Scientist: The target is LivG, a probable ATP-binding protein of branched-chain amino acid transport: MSEPAAGETAEASPAATEATTSTTGNDPILAVESLQKRFGGITAVDGATFTIDRGSITGLIGPNGAGKSTTFNCITGVHTPDSGRVVFDGTDITGRSTDWIATRGLVRTFQIARELPAMTVLENMLLAPTDQRGESLWQSVLPGARDAVVEQEKQLRERAWEILEFFEIDHLAEEKAGTLSGGQRKLLELARALLTDPDLLLLDEPMAGVNPSLERKLLDRIHTLQDDGYSFLLVEHDMDLIMEHCERVIVLHHGAVLDAGDPAAVKQTRT

The starting design is an 80-residue minibinder: DDDDELFERMVELLQKLKGSGREYLYFLMLRALRYYYYAYYDDDFDDADDDDDDEDFEEIREFAEQIIEILEELLEEEEQ

In silico complex, binder last:
Amino acid sequence: MSEPAAGETAEASPAATEATTSTTGNDPILAVESLQKRFGGITAVDGATFTIDRGSITGLIGPNGAGKSTTFNCITGVHTPDSGRVVFDGTDITGRSTDWIATRGLVRTFQIARELPAMTVLENMLLAPTDQRGESLWQSVLPGARDAVVEQEKQLRERAWEILEFFEIDHLAEEKAGTLSGGQRKLLELARALLTDPDLLLLDEPMAGVNPSLERKLLDRIHTLQDDGYSFLLVEHDMDLIMEHCERVIVLHHGAVLDAGDPAAVKQTRT
Amino acid sequence: DDDDELFERMVELLQKLKGSGREYLYFLMLRALRYYYYAYYDDDFDDADDDDDDEDFEEIREFAEQIIEILEELLEEEEQ
């Protein structure tokens, strides 16, 4: 079922069909195809179909109950969809575990603001999921592994420091994480996600409860990351934010895609 | 409760190793804490509504405990 027969299961089928049509102008980093999810007879996601372009910032909007969170959960492996397919960077990730998906470079920022308060900000960065997350801890104690462990962790620390500098919270690096404000915790949350070196970041209402100055800073950093090749999917309810910062928007309604495309065109549809 | 106590032991040991000149042991403890922390909060290993233990989580926990015990013994011997 997960193994391709001759010429790769997902790649053979999409290559034969999508290479003719979508590869001419597209190579999406994420494709969600007829996604379906029910909870006790209530359909939360009902045939949702959309793509995310590489290097883009895409918005996902809709009223409460439109299926936004369930869609994120199905993409990230928190929920297994009842049917449909999720393809990330050419690989079918449908129904795979959250850990497996994250090691492939699809990372959602944590909703749990639970740092270890007695450890510093820099130490909490080093607790973030890393490329060693998919490795057994056993590999760290193997004969001859000592130098590699030290080198890998030093490199991780350097990256962590650079990310803290990028978000302008490096002055907090040696402070206990328990002293951070709510807004500073949001910056740390994104910083920890970046340490995993993702290709696609899923952000769930990243501006909620953030003052305008911090909101501007966060959006500026997201655009800088976009210029560096990162891709983003943002769940937001603020159409002005979507209009100003996203290249595309996807509108969910009753679990399905009602509209998708240029934010200006979609704004006309809403009104 | 038992998970909170294990976290406290890991943090204490990490603090003792910090700046001690034992880089490998410090980073090994940090990796053990990272794997344990991630497994504890990872939905794949621990379904919030499911009391059945995940075999993968228990392996990570046992390995982390073994590393902690070895490091604690090493530090006690050096304090003599």

How does it sit?

Colleague: Mostly through its second helix. Binder F27 lies against target V150, E153 and K154, while binder R31 and R34 form salt bridges with target E153. Binder L28 and, from the third helix, F63 meet a largely hydrophobic patch around target V141. All structures and binding changes here are computed predictions, not measurements.

Scientist: What does F27L/F63L do?

Colleague: It is predicted to destabilize the complex. Binder L27 no longer reaches target K154, which also loses its salt bridge with binder E23. Binder L63 keeps target W138 but loses L137 and V141. Leucine probably covers too little surface at one or both sites.

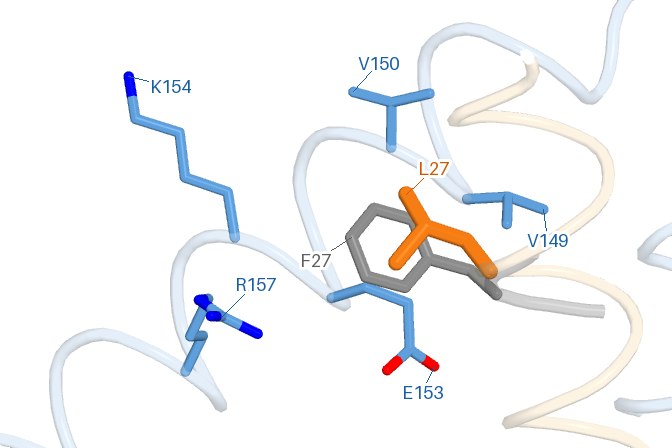
F27L beside target V150, E153 and K154, with the old side chain gray, the new one orange and target residues blue. The close-ups each come from a single predicted structure, whose polar contacts are dashed; a bond that most other predictions lack is treated as absent in the text.

Scientist: And L28M/L30N?

Colleague: The predicted effect is strongly negative, with no reliable pose. In the parent sequence, binder L28 rests on target S140 and V141, and binder L30 on target L126. Polar asparagine may suit that leucine poorly, though methionine could share the blame.

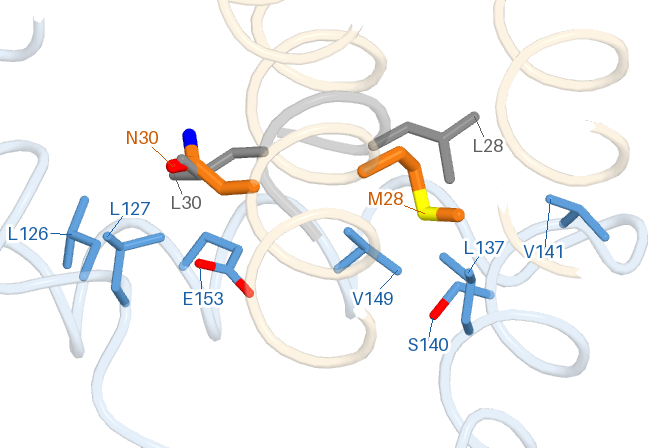
L28M/L30N with target L126, S140 and V141.

Scientist: What about D4E/Y24F/L28S?

Colleague: This design is predicted to destabilize the complex, and its placement is uncertain. Binder D4 had no stable contact. Phenylalanine lacks the hydroxyl that probably bonded binder Y24 to the target S140 backbone, and serine offers target V141 little to pack against.

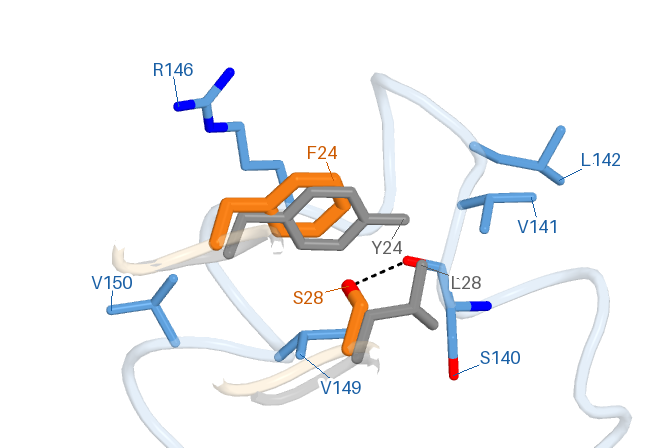
Y24F/L28S with target S140, V141 and R146.

Scientist: How does L14F/Y38E fare?

Colleague: The predicted effect is neutral. Binder position 14 goes from grazing target M119 to packing against it and E123. However, binder E38 gives up the tyrosine's contacts with target P129 and R133 and sits near the like charge of D99, while binder L33 loses its packing. Gains and losses may cancel.

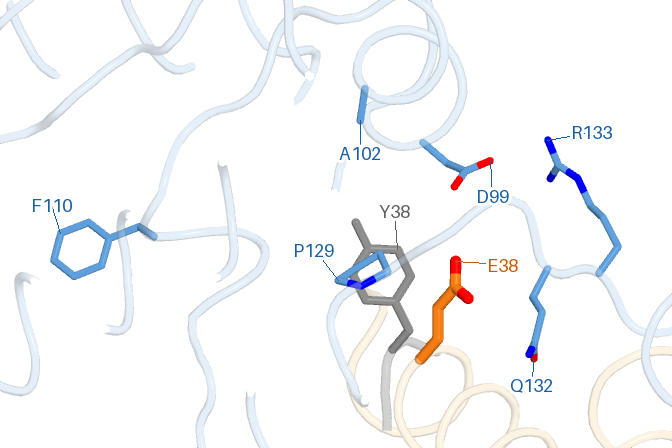
Y38E with target D99, P129 and R133.

Scientist: Suppose the edit is R31V/A32M/Y35F.

Colleague: That is predicted to destabilize the complex. Valine cannot replace binder R31's salt bridge with target E153 or its hydrogen bonds to S140 and Q152, plausibly the main cost. Binder F35 also loses a bond to the target Q132 backbone, although binder M32 adds packing on target L137.

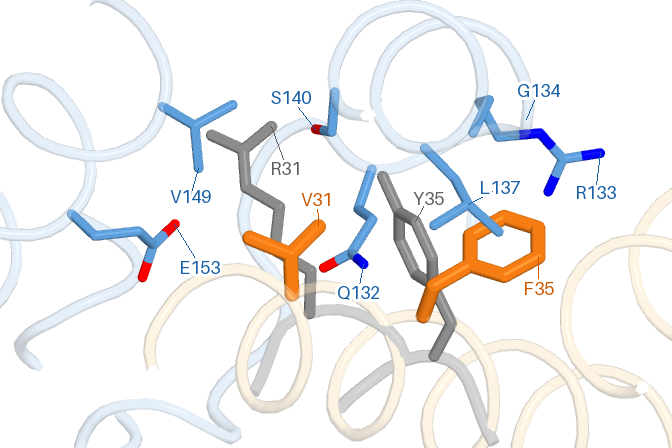
R31V/Y35F with target Q132, S140 and E153.

Scientist: What happens with L25Y/Y35A?

Colleague: The predicted effect is positive, and this becomes the parent sequence. Binder position 25, previously without a steady partner, now hydrogen-bonds to target R146. Binder A35 keeps target L137 but leaves Q132 and R133, and binder L33 gains target L116. The ring at 35 seems dispensable, but neither edit can be credited alone.

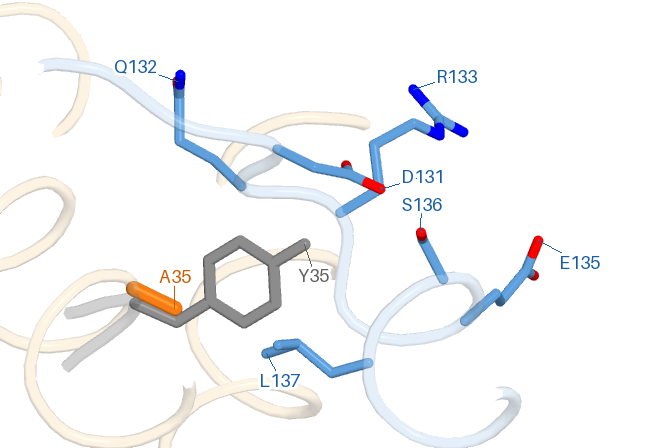
Y35A with target Q132, R133 and L137.

Scientist: And Y41R/E59K?

Colleague: Predicted stability is essentially unchanged, so the parent sequence stays. Binder Y41 packed against and hydrogen-bonded to target R114, whereas arginine only brushes F110 and A113. Binder position 59 loses a marginal touch on target W138. New packing on target P129 and T130 may compensate.

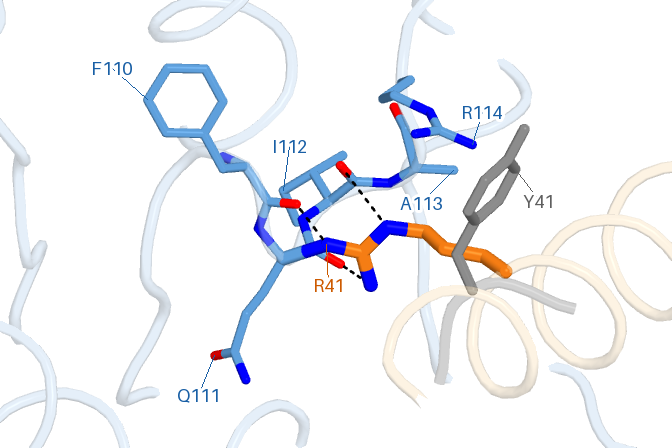
Y41R with target F110, A113 and R114.

Scientist: What does E23Q/R34Q/I60F give?

Colleague: It is predicted to destabilize the complex greatly, leaving no trustworthy pose. The glutamines remove the charges behind two salt bridges, binder E23 to target K154 and binder R34 to target E153. Phenylalanine might also crowd target L137, where binder I60 rested.

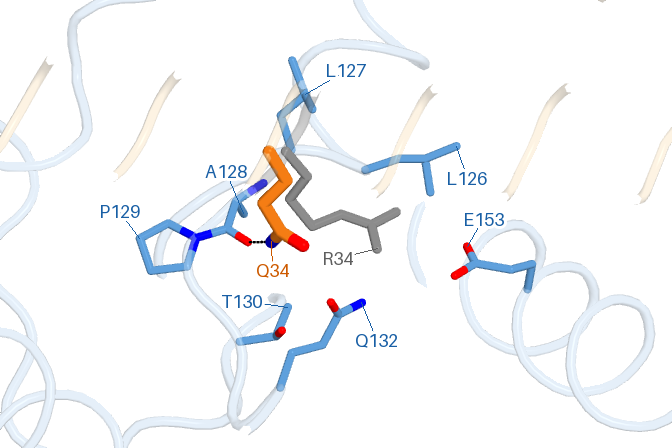
R34Q with target L126, L127 and E153.

Scientist: How about L30I/R34E?

Colleague: The predicted effect is negative. Binder I30 still meets target L126, but binder E34 loses both the E153 salt bridge and the bond to the L126 backbone. Binder Y37 also loses target L127 and R192. Putting an acid near target E153 is the likelier problem.

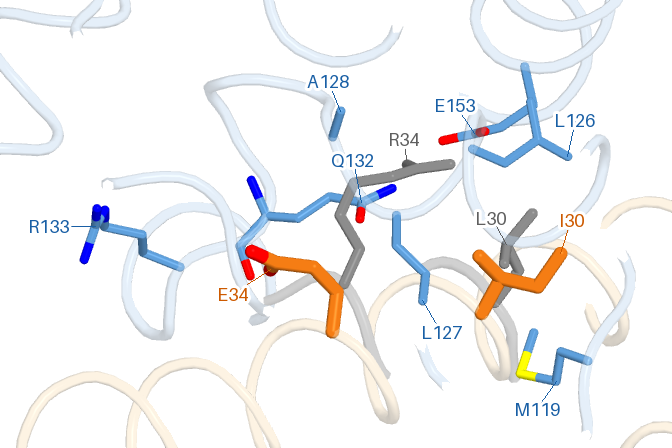
L30I/R34E with target L126, L127 and E153.

Scientist: And L28E/F63V?

Colleague: A large destabilization is predicted, with no dependable pose. Binder L28 and F63 both covered target V141, with F63 also spanning L137 and W138. A charge and a smaller side chain probably serve this greasy patch badly.

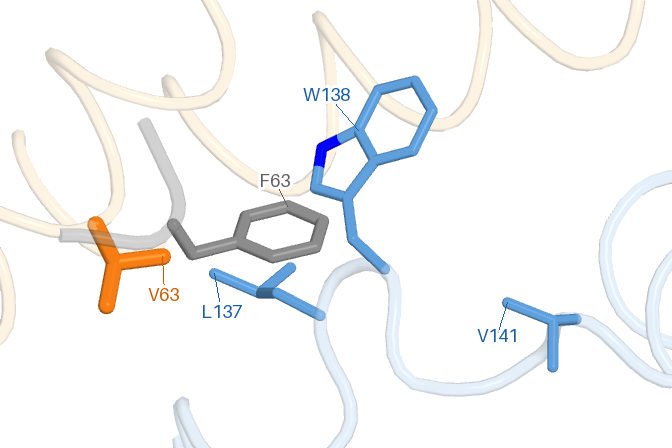
F63V with target L137, W138 and V141.

Scientist: What comes of V11A/L30I?

Colleague: It is predicted to stabilize the complex and is carried forward. Binder A11 touches target A118 as well as M119, and binder I30 retains target L126. The pose shifts: binder F7 gains target L116 and binder R31 bonds to the target S136 backbone, while binder K18 and Y26 lose their bonds to target E123. The smaller alanine may let the first helix settle differently, but its effect is not isolated.

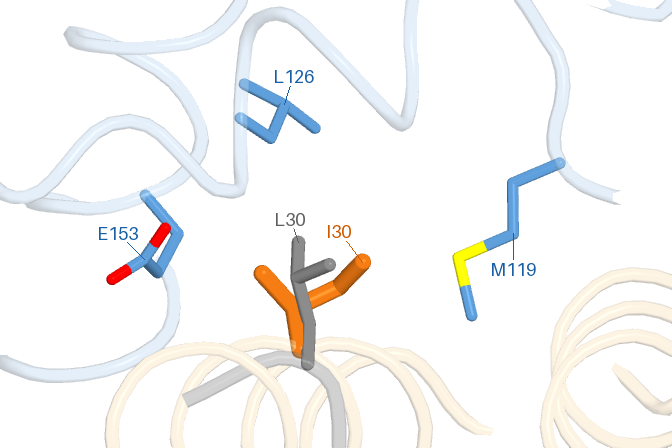
L30I with target M119, L126 and E153.

Scientist: What about Q15Y/F27Q/F45W?

Colleague: Here the predicted effect is negative. Binder Y15 loses the glutamine's hydrogen bond to target E123, and binder W45 finds no steady partner where phenylalanine barely had one. Binder Q27 keeps only target E153, and the E23 salt bridge to target K154 disappears. That echoes F27L, suggesting a ring matters here.

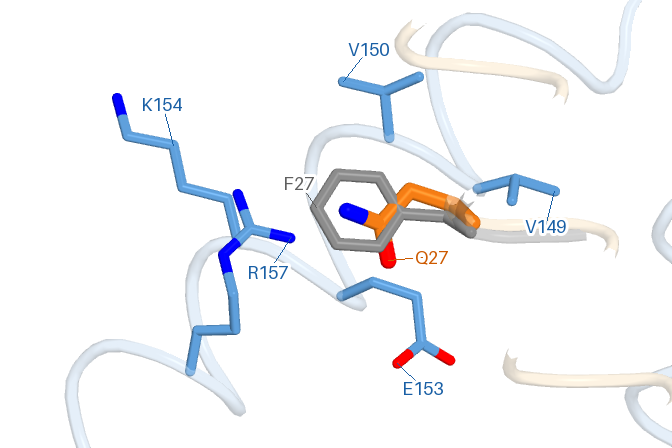
F27Q with target V150, E153 and K154.

Scientist: And K18R/Y38N/F45I?

Colleague: This design is predicted to stabilize the complex, and it becomes the parent sequence. Binder R18 trades lysine's salt bridge with target E174 for one with E123, and packs on T120. Binder N38 leaves target D99 and R133 to bond with the L127 backbone and lie against P129. Binder I45 firms up a faint contact with target V78. Any of these could contribute.

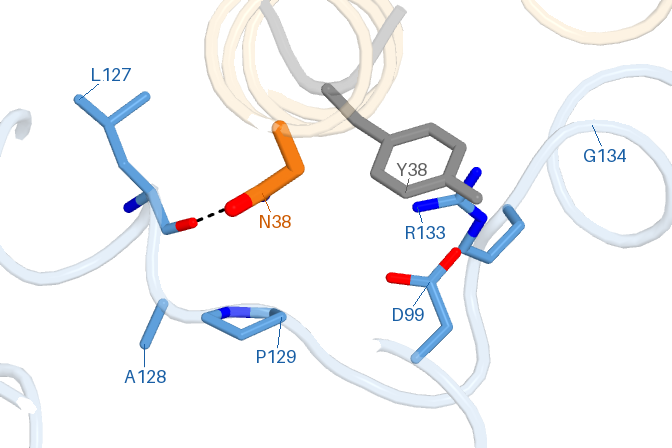
Y38N with target D99, L127, P129 and R133.

Scientist: How does F27Y/D46L compare?

Colleague: The predicted effect is neutral, so it is not kept. Binder Y27 preserves the packing on target V150, E153 and K154, though not R157, consistent with either ring serving. Binder position 46 has no lasting contact before or after.

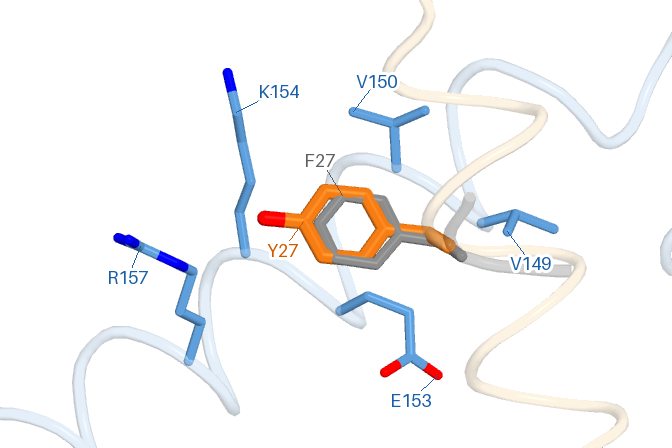
F27Y with target V150, E153, K154 and R157.

Scientist: What about N38Y/Y41S/F63A?

Colleague: It is predicted to destabilize the complex. Binder Y38 loses the target L127 backbone bond and P129, merely grazing D99. Binder S41 lets go of target R114, and binder A63 keeps only W138 of its patch. Binder I67 picks up target L137 and V141, apparently without making up the difference.

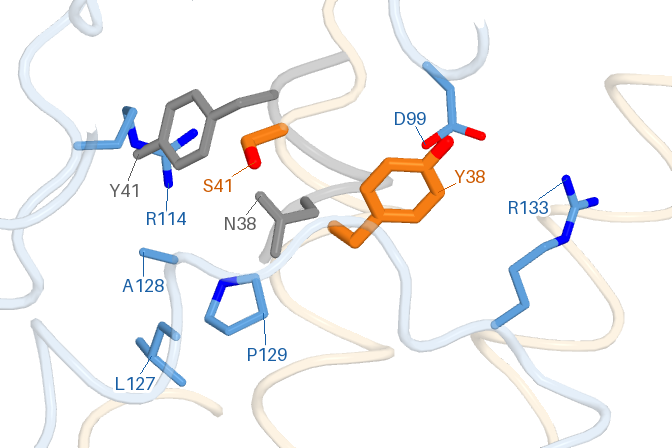
N38Y/Y41S with target D99, R114, L127 and P129.

Scientist: Which design is best overall?

Colleague: The one carrying V11A/K18R/L25Y/L30I/Y35A/Y38N/F45I. It is predicted to form a far more stable complex than the starting design, with a confidently modelled interface: DDDDELFERMAELLQKLRGSGREYYYFLMIRALRAYYNAYYDDDIDDADDDDDDEDFEEIREFAEQIIEILEELLEEEEQ

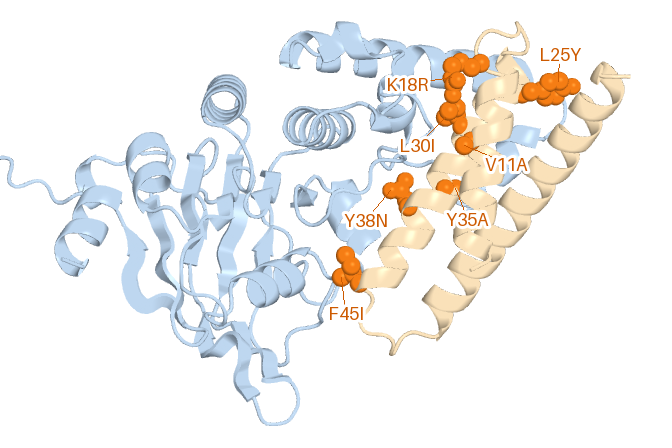
The final complex, with the target pale blue, the binder pale orange and side chains that differ from the start as orange spheres.

Scientist: So what does this target want from a binder?

Colleague: The predictions favor a helix with arginines at binder positions 31 and 34, both pairing with target E153. Around them, they favor an aromatic ring at 27 over target V150 and K154, leucine at 28 and phenylalanine at 63 on the V141 patch, and a branched hydrophobic residue at 30 against L126. Binder Y24 and Y37 add backbone hydrogen bonds, while binder E23 and R18 pair with target K154 and E123. Small residues fit at binder 11 and 35, as does asparagine at 38.

The predictions argue against removing either central arginine's charge, shrinking 27 or 63, and putting polar residues at 28 or 30. Since the edits always came in combinations, each single-position preference remains an inference.